The target was a bacterial AraC effector-binding domain-containing protein.

Target sequence: MSAFDALEFTEVQVPAVLAAQMPGECGPDPAAISNAMRTAFERLAGFLRQHKLSPSGPPRAIYTAHGPQGVKFVVAIPIPAPPAATRTIGPGFVGTIPGGKAMRFTHRGPYANLRNTYGQITEFLKAKGLMKTEADWARYMPMWEEYLNDPQTTPEAELMTYIYLPASP

Starting minibinder sequence: EPEDLSPEDRREVDRAEARLARHGFDPGKTIFGFIMAIDSGELPKVLKVFREASDADLPAAYQRMAELTRPFKRKAFGDR

In silico complex, binder last:
Amino acid sequence: MSAFDALEFTEVQVPAVLAAQMPGECGPDPAAISNAMRTAFERLAGFLRQHKLSPSGPPRAIYTAHGPQGVKFVVAIPIPAPPAATRTIGPGFVGTIPGGKAMRFTHRGPYANLRNTYGQITEFLKAKGLMKTEADWARYMPMWEEYLNDPQTTPEAELMTYIYLPASP
Amino acid sequence: EPEDLSPEDRREVDRAEARLARHGFDPGKTIFGFIMAIDSGELPKVLKVFREASDADLPAAYQRMAELTRPFKRKAFGDR
Repeated sequence: MSAFDALEFTEVQVPAVLAAQMPGECGPDPAAISNAMRTAFERLAGFLRQHKLSPSGPPRAIYTAHGPQGVKFVVAIPIPAPPAATRTIGPGFVGTIPGGKAMRFTHRGPYANLRNTYGQITEFLKAKGLMKTEADWARYMPMWEEYLNDPQTTPEAELMTYIYLPASP
Repeated sequence: EPEDLSPEDRREVDRAEARLARHGFDPGKTIFGFIMAIDSGELPKVLKVFREASDADLPAAYQRMAELTRPFKRKAFGDR
């Protein structure tokens, strides 16, 4: 029984989307990542309010670097239109997240279990000859998580998170 | 010229999150709830709800936070 037998996977064409974005970075420790993500989403919320922006789709966490020294990421929420004025006070910004072909994996359940799904993805990619070692994760950046449900009102077992990796050429 | 969360509001949010955690509410869900309160502009009302709630009323206060933030969350997650 291979590790990917329970792994939900599909290839998708992801549309480009305009989004409010907030960069962040932290050390590699899971608690540091959680705290940095919370801080980044709080700052993104303030940015949305300051510019009177409303969401048009689920929030995302976009990882641009991940290694033994730490993580760089951008948290994002899609918006329907750019704000009337562009300002660069602080690190928040508006920009288009590129679309393209992607491998999409589904994580069901608590966010604390995401590491198990990433382990399954790693074994899937190795079995397909698309990854040789853990260091090869760098070749799949940027990759992102998309959080589909309201965690406040959704039972943990029913939470759905999509994980997107750029498709290989 | 809107400003980021004031230090006083930050402390009040942290206190409410800790209070909810001590009473068995999931920390991830409460953190998300307060982020949505900030995002939606409902934080003053949400903080008032928690200031006025006894510990016995915390489930109702939590539900009220979810109700106050629902229109904003619907724009992000849909209503299916």

All structures here were computed, and every effect on binding is a prediction drawn from them, not a measurement.

## Design 1: K75P

K75P put proline in place of Lys75, in binder helix 4, which had hydrogen-bonded to the target's Ser54 and rested against its Pro55. Predicted binding was much weaker, and the starting design remained the parent sequence. The variant could not be placed reliably on the target. Proline lacks lysine's hydrogen-bonding side chain and tends to distort helices, and either property may have contributed.

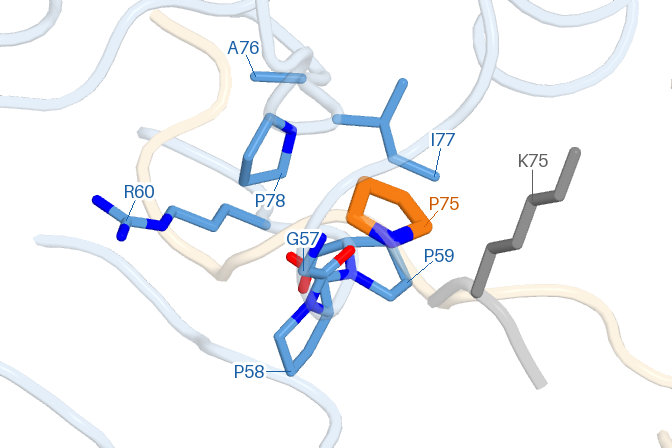
K75P overlaid on the parent's pose, with the old side chain gray, the new one orange, and target residues including Pro58, Pro59 and Arg60 blue. Dashes in these pictures mark polar contacts in a single prediction; some don't hold up in repeat predictions, and the text doesn't count them.

## Design 2: I31A

Ile31, in binder helix 2, lay against the target's Arg38, and I31A cut it back to a methyl group. The change was computed to be strongly unfavorable and was dropped. No dependable binding geometry emerged, but alanine was probably too short to cover the aliphatic stretch of the arginine side chain.

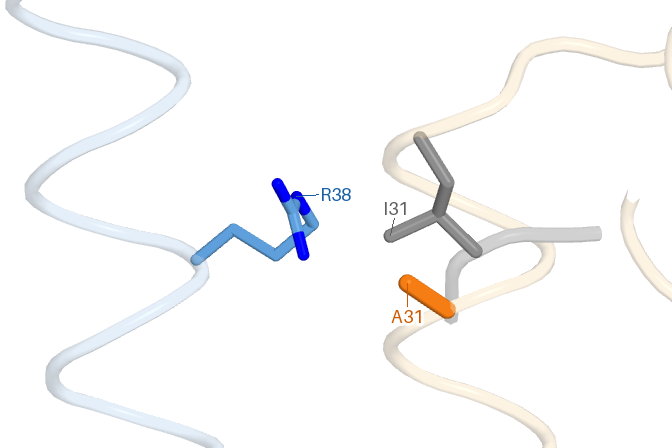
I31A beside Arg38 of the target.

## Design 3: I38A

Farther along helix 2, I38A shortened the binder's Ile38, which touched the target's Ala45. By the model, this design was less likely to bind, so the parent sequence stood. Its position on the target was uncertain. Because Ala45 projects so little from its helix, the binder presumably had to supply the bulk for this contact.

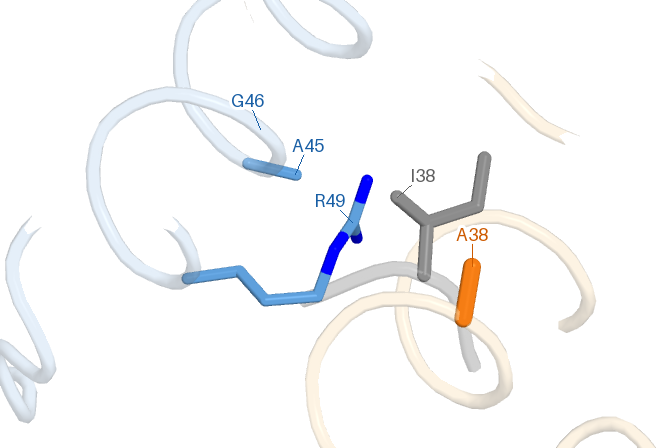
I38A with the target's Ala45, Gly46 and Arg49.

## Design 4: F32Y

F32Y added a hydroxyl to Phe32, whose ring reached from binder helix 2 to Asp150 and Pro151 in a target loop. Predicted binding was weaker, and phenylalanine was retained. The model settled on no clear arrangement for the complex. The hydroxyl may have lacked room, or a hydrogen-bond partner to compensate for its removal from water.

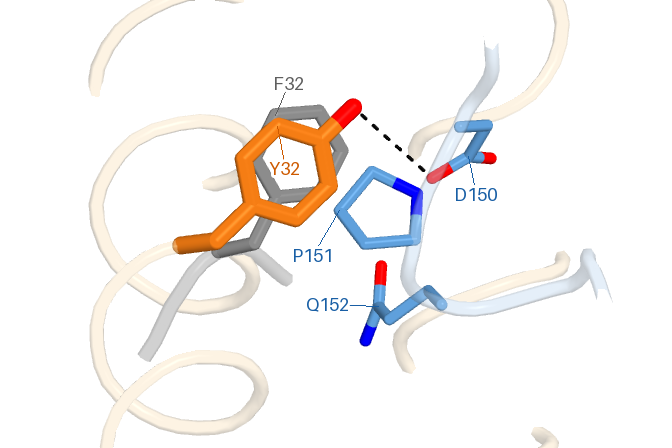
F32Y next to target residues Asp150, Pro151 and Gln152.

## Design 5: F72W

In binder helix 4, F72W enlarged Phe72, which leaned on the target's Pro55. The design was far less likely to bind, by the model, and was set aside. The tryptophan's contacts could not be assigned with confidence. Aromatic rings generally pair well with proline, so the difficulty may have been the size and shape of the indole.

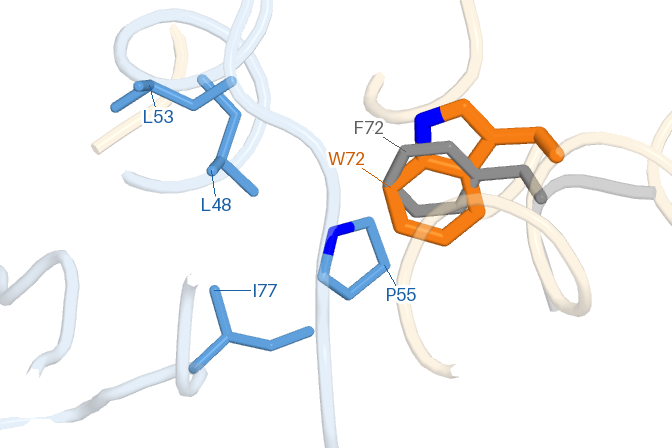
F72W superimposed on the parent's pose, near the target's Leu48, Leu53, Pro55 and Ile77.

## Design 6: A66I

Ala66, also in binder helix 4, touched the target's Gln152, and A66I gave it a larger, branched side chain. The modelled interface improved greatly, and this design became the parent sequence.

Ile66 kept the contact with Gln152 and extended to the neighboring Thr153. Elsewhere, the binder's Phe72 gained a contact with target Leu48, while its Lys29 ceased to pack against target Pro151. The isoleucine probably filled space that alanine had left open beside the loop. Although glutamine and threonine are polar, their methylene and methyl groups offer surface suited to a hydrophobic partner.

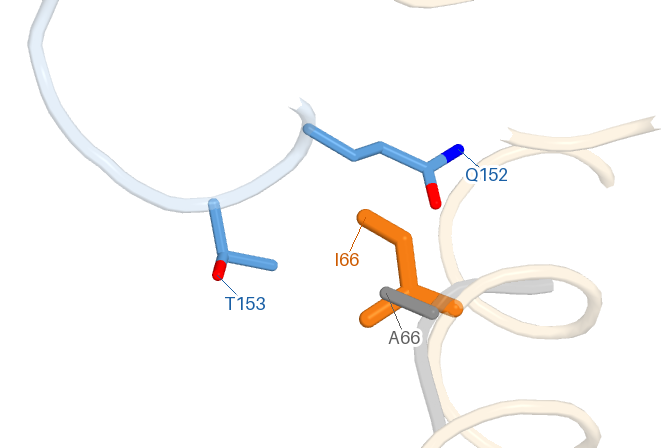
A66I with Gln152 and Thr153 of the target.

## Design 7: G33I

G33I introduced a side chain at Gly33, where binder helix 2 only grazed the target's Gln152. Predicted binding was far weaker, and glycine stayed. The modelled complex was too uncertain to show new contacts. A plausible explanation is that this position had little room for a side chain, so that isoleucine crowded the target loop or the binder's own helices.

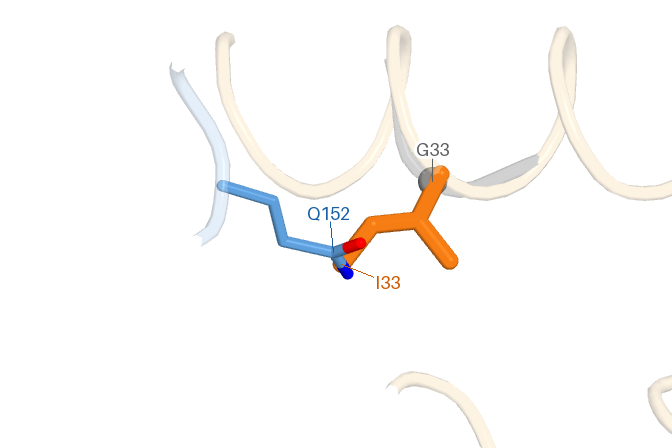
G33I laid onto the parent's pose beside target Gln152.

## Design 8: F72N

In the parent sequence, the binder's Phe72 now contacted both Leu48 and Pro55 of the target. F72N exchanged its ring for a small amide. This change was computed to be highly unfavorable and was not kept. No trustworthy pose was found, but asparagine would be a poor match for two nonpolar neighbors. Taken with F72W, the result suggested a site needing both hydrophobicity and a particular size.

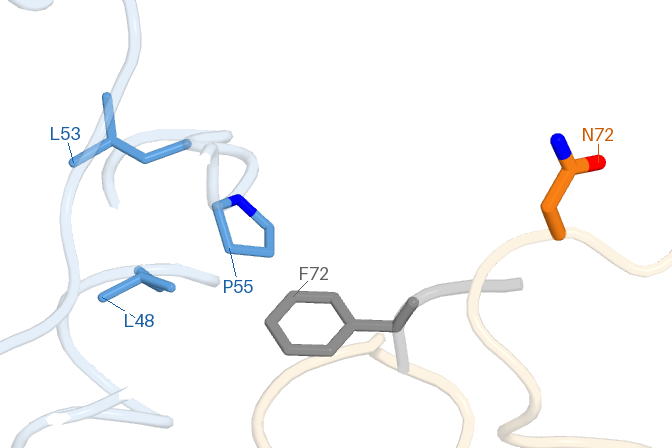
F72N placed on the parent's pose among target residues Leu48, Leu53 and Pro55.

## Design 9: E17P

E17P replaced Glu17 of binder helix 1, which formed a salt bridge with the target's Arg38 while lying near its like-charged Glu42. The modelled interface deteriorated sharply, leaving the parent sequence in place.

Pro17 made no consistent contact with the target. Near the binder's N terminus, Glu3 lost its packing against target Arg43 and Phe47, and Asp4 lost its salt bridge to Arg43, although binder Lys29 again packed against target Pro151. Besides removing a charge pair, proline probably disturbed helix 1 and shifted the segment preceding it.

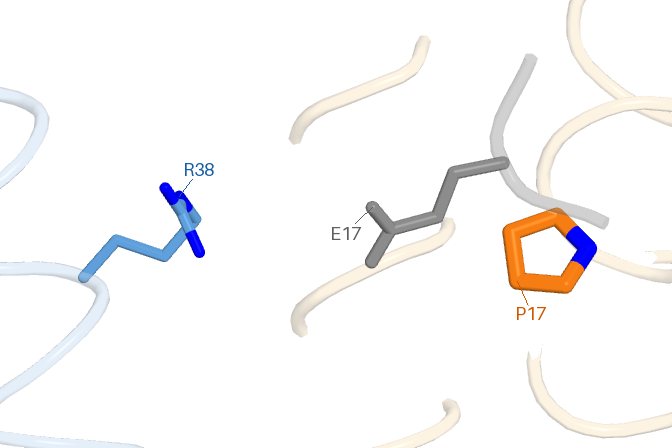
E17P and the target's Arg38.

## Design 10: K29I

Lys29, in binder helix 2, hydrogen-bonded to the target backbone at Pro151 and Thr154 and lay along Gln152. K29I substituted a branched hydrocarbon. By the model, binding became much less likely, and lysine was retained. The variant's placement remained unresolved. Isoleucine has neither lysine's reach nor an amino group to offer backbone carbonyls, which may explain the loss.

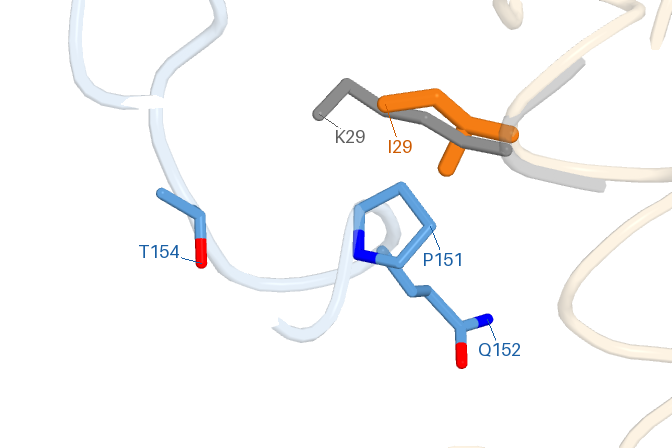
K29I overlaid on the parent's pose, with target residues Pro151, Gln152 and Thr154.

## Design 11: F32M

F32M swapped the ring of binder Phe32, now resting on the target's Pro151, for a flexible thioether chain. Predicted binding was much weaker, so the change was discarded. The model gave no reliable view of the new contacts. Since tyrosine had also fared worse, the proline appeared to suit a flat, rigid ring with no polar tip.

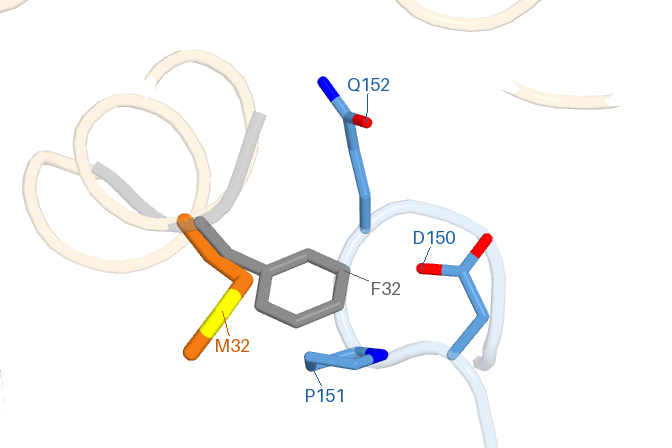
F32M set on the parent's pose near the target's Asp150, Pro151 and Gln152.

## Design 12: F77N

Phe77, in binder helix 4, sat among the target's Pro59, Leu148, Asn149 and Asp150, and F77N made it smaller and polar. The change was computed to be very unfavorable, and the parent sequence was kept. No well-defined complex resulted. The phenyl ring had bridged separate target loops, and asparagine probably offered too little nonpolar surface to do the same.

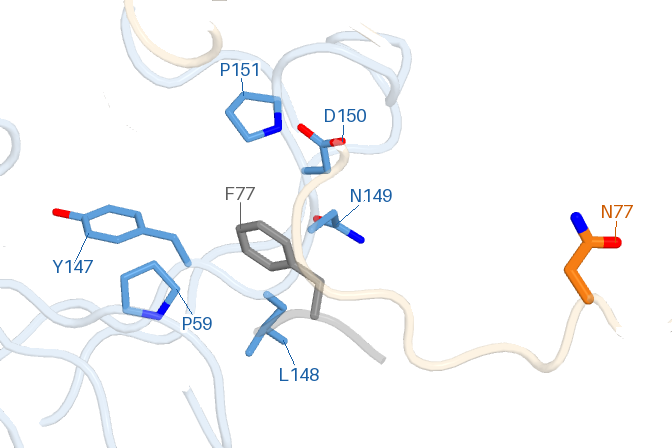
F77N superimposed on the parent's pose, with target Pro59 and the stretch from Tyr147 to Pro151.

## Design 13: E3Y

In the binder's N-terminal loop, E3Y replaced Glu3, which touched the target's Met22, Arg43, Phe47 and Gly90. Predicted binding was stronger, and the change joined A66I in the parent sequence.

Tyr3 still met Met22, Arg43 and Phe47, and it lay against Gly46 and Gln50 of the target helix instead of Gly90. Binder Glu1 came into contact with target Arg43, while binder Lys29 packed against target Pro151 but lost its hydrogen bonds to that loop's backbone. An aromatic ring likely suited the largely nonpolar patch around Met22 and Phe47 better than a carboxylate did.

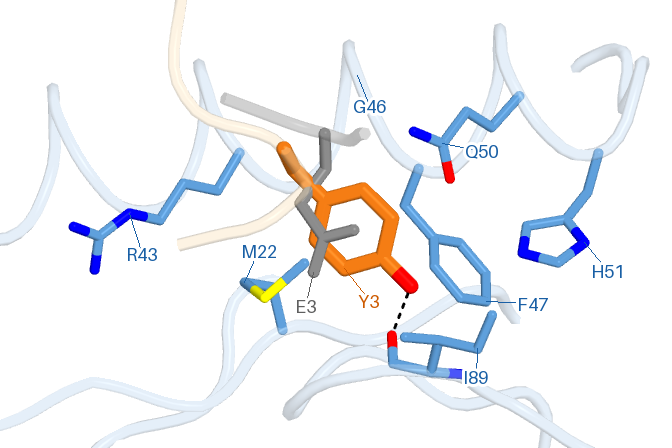
E3Y among target residues including Met22, Arg43, Gly46, Phe47 and Gln50.

## Design 14: F77H

F77H placed an imidazole at binder position 77, where phenylalanine still contacted the target's Pro59, Leu148, Asn149 and Asp150. The model made this design far less likely to bind, and it was not carried forward. Its orientation on the target was poorly defined. Histidine is aromatic but, like asparagine, is smaller and more polar than phenylalanine, so a ring alone seemed insufficient.

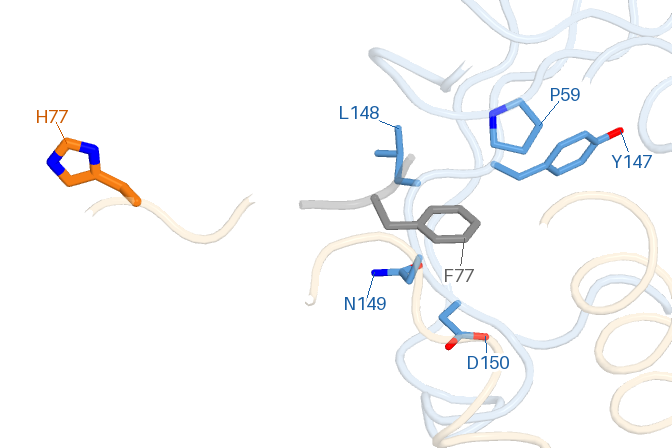
F77H laid onto the parent's pose beside the target's Pro59, Tyr147, Leu148, Asn149 and Asp150.

## Design 15: E1S

The binder's first residue, Glu1, lay against the target's Arg43 and Pro91, and E1S made its side chain short and neutral. The modelled interface improved, and this design became the parent sequence.

Ser1 touched only Arg43. The binder's Tyr3 now reached target Pro91, and its Asp39 gained a contact with target Leu48. Glutamate had formed no salt bridge with Arg43, so its charge was perhaps dispensable, and the smaller serine may have let Tyr3 settle against the proline.

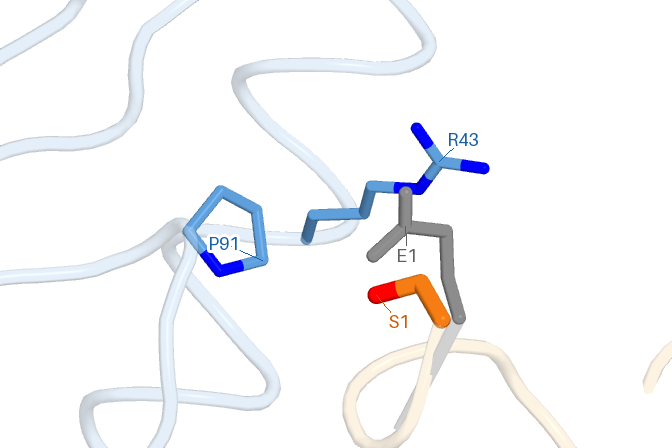
E1S with Arg43 and Pro91 of the target.

## Design 16: G33E

G33E put an acidic side chain on binder Gly33, which made only glancing contact with the target's Gln152. Predicted binding was much weaker, and the change was rejected.

Glu33 packed against Gln152 and hydrogen-bonded to it, but also brought its charge near target Asp150. Binder Tyr62 gained a hydrogen bond to Gln152, and binder Phe72 a contact with target Leu48. However, the binder's Tyr3, Asp39 and Ile66 lost touch with the target's Pro91, Leu48 and Thr153, respectively. Charge repulsion may have contributed, but because uncharged isoleucine had also fared badly, crowding was the likelier shared cause.

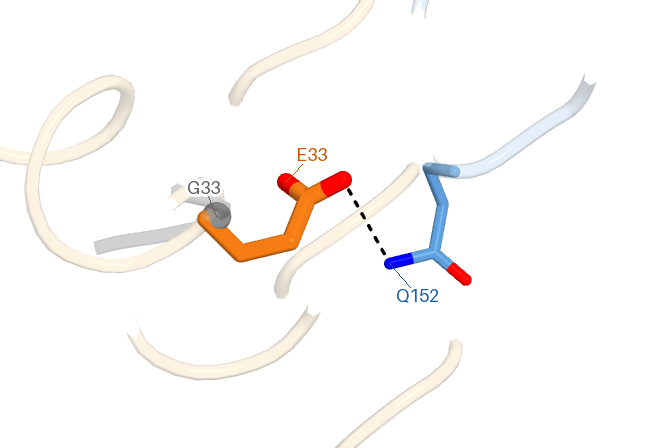
G33E beside the target's Gln152.

## What the target wanted from a binder

The best design was E1S/E3Y/A66I, with predicted binding far stronger than that of the starting sequence.

Final sequence: SPYDLSPEDRREVDRAEARLARHGFDPGKTIFGFIMAIDSGELPKVLKVFREASDADLPAAYQRMIELTRPFKRKAFGDR

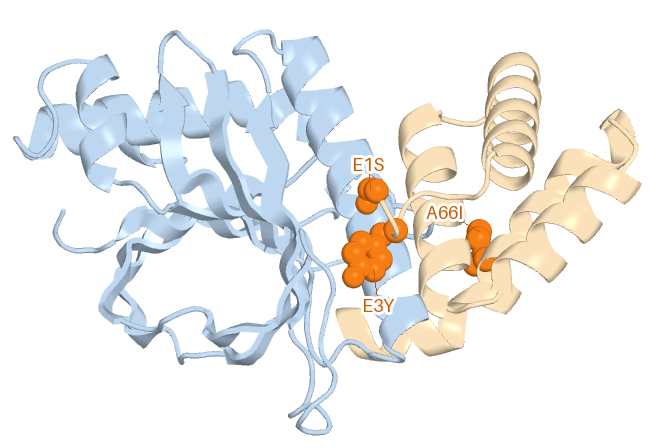
The final complex, with the target pale blue, the binder pale orange and the side chains changed by E1S/E3Y/A66I shown as orange spheres.

The predictions favored closely fitted nonpolar side chains. Against the target's loops, these were the binder's Phe32 on Pro151, Phe72 on Pro55, Phe77 between Pro59 and Leu148, and Ile66 on Gln152 and Thr153. Along the target helix, isoleucine was preferred to alanine at binder positions 31 and 38, facing Arg38 and Ala45. At the binder's N terminus, the model favored a small Ser1 and an aromatic Tyr3, which in the final complex covered target Met22 and Phe47 and hydrogen-bonded to His51 and the backbone of Ile89.

The predictions also favored keeping the binder's Glu17 opposite target Arg38, and its Lys29 and Lys75 beside the target loops, although each was compared with only one substitute. They argued against proline at helical positions 17 and 75, bulky or acidic side chains in place of Gly33, and every tested replacement of the interface phenylalanines, even by other aromatic residues.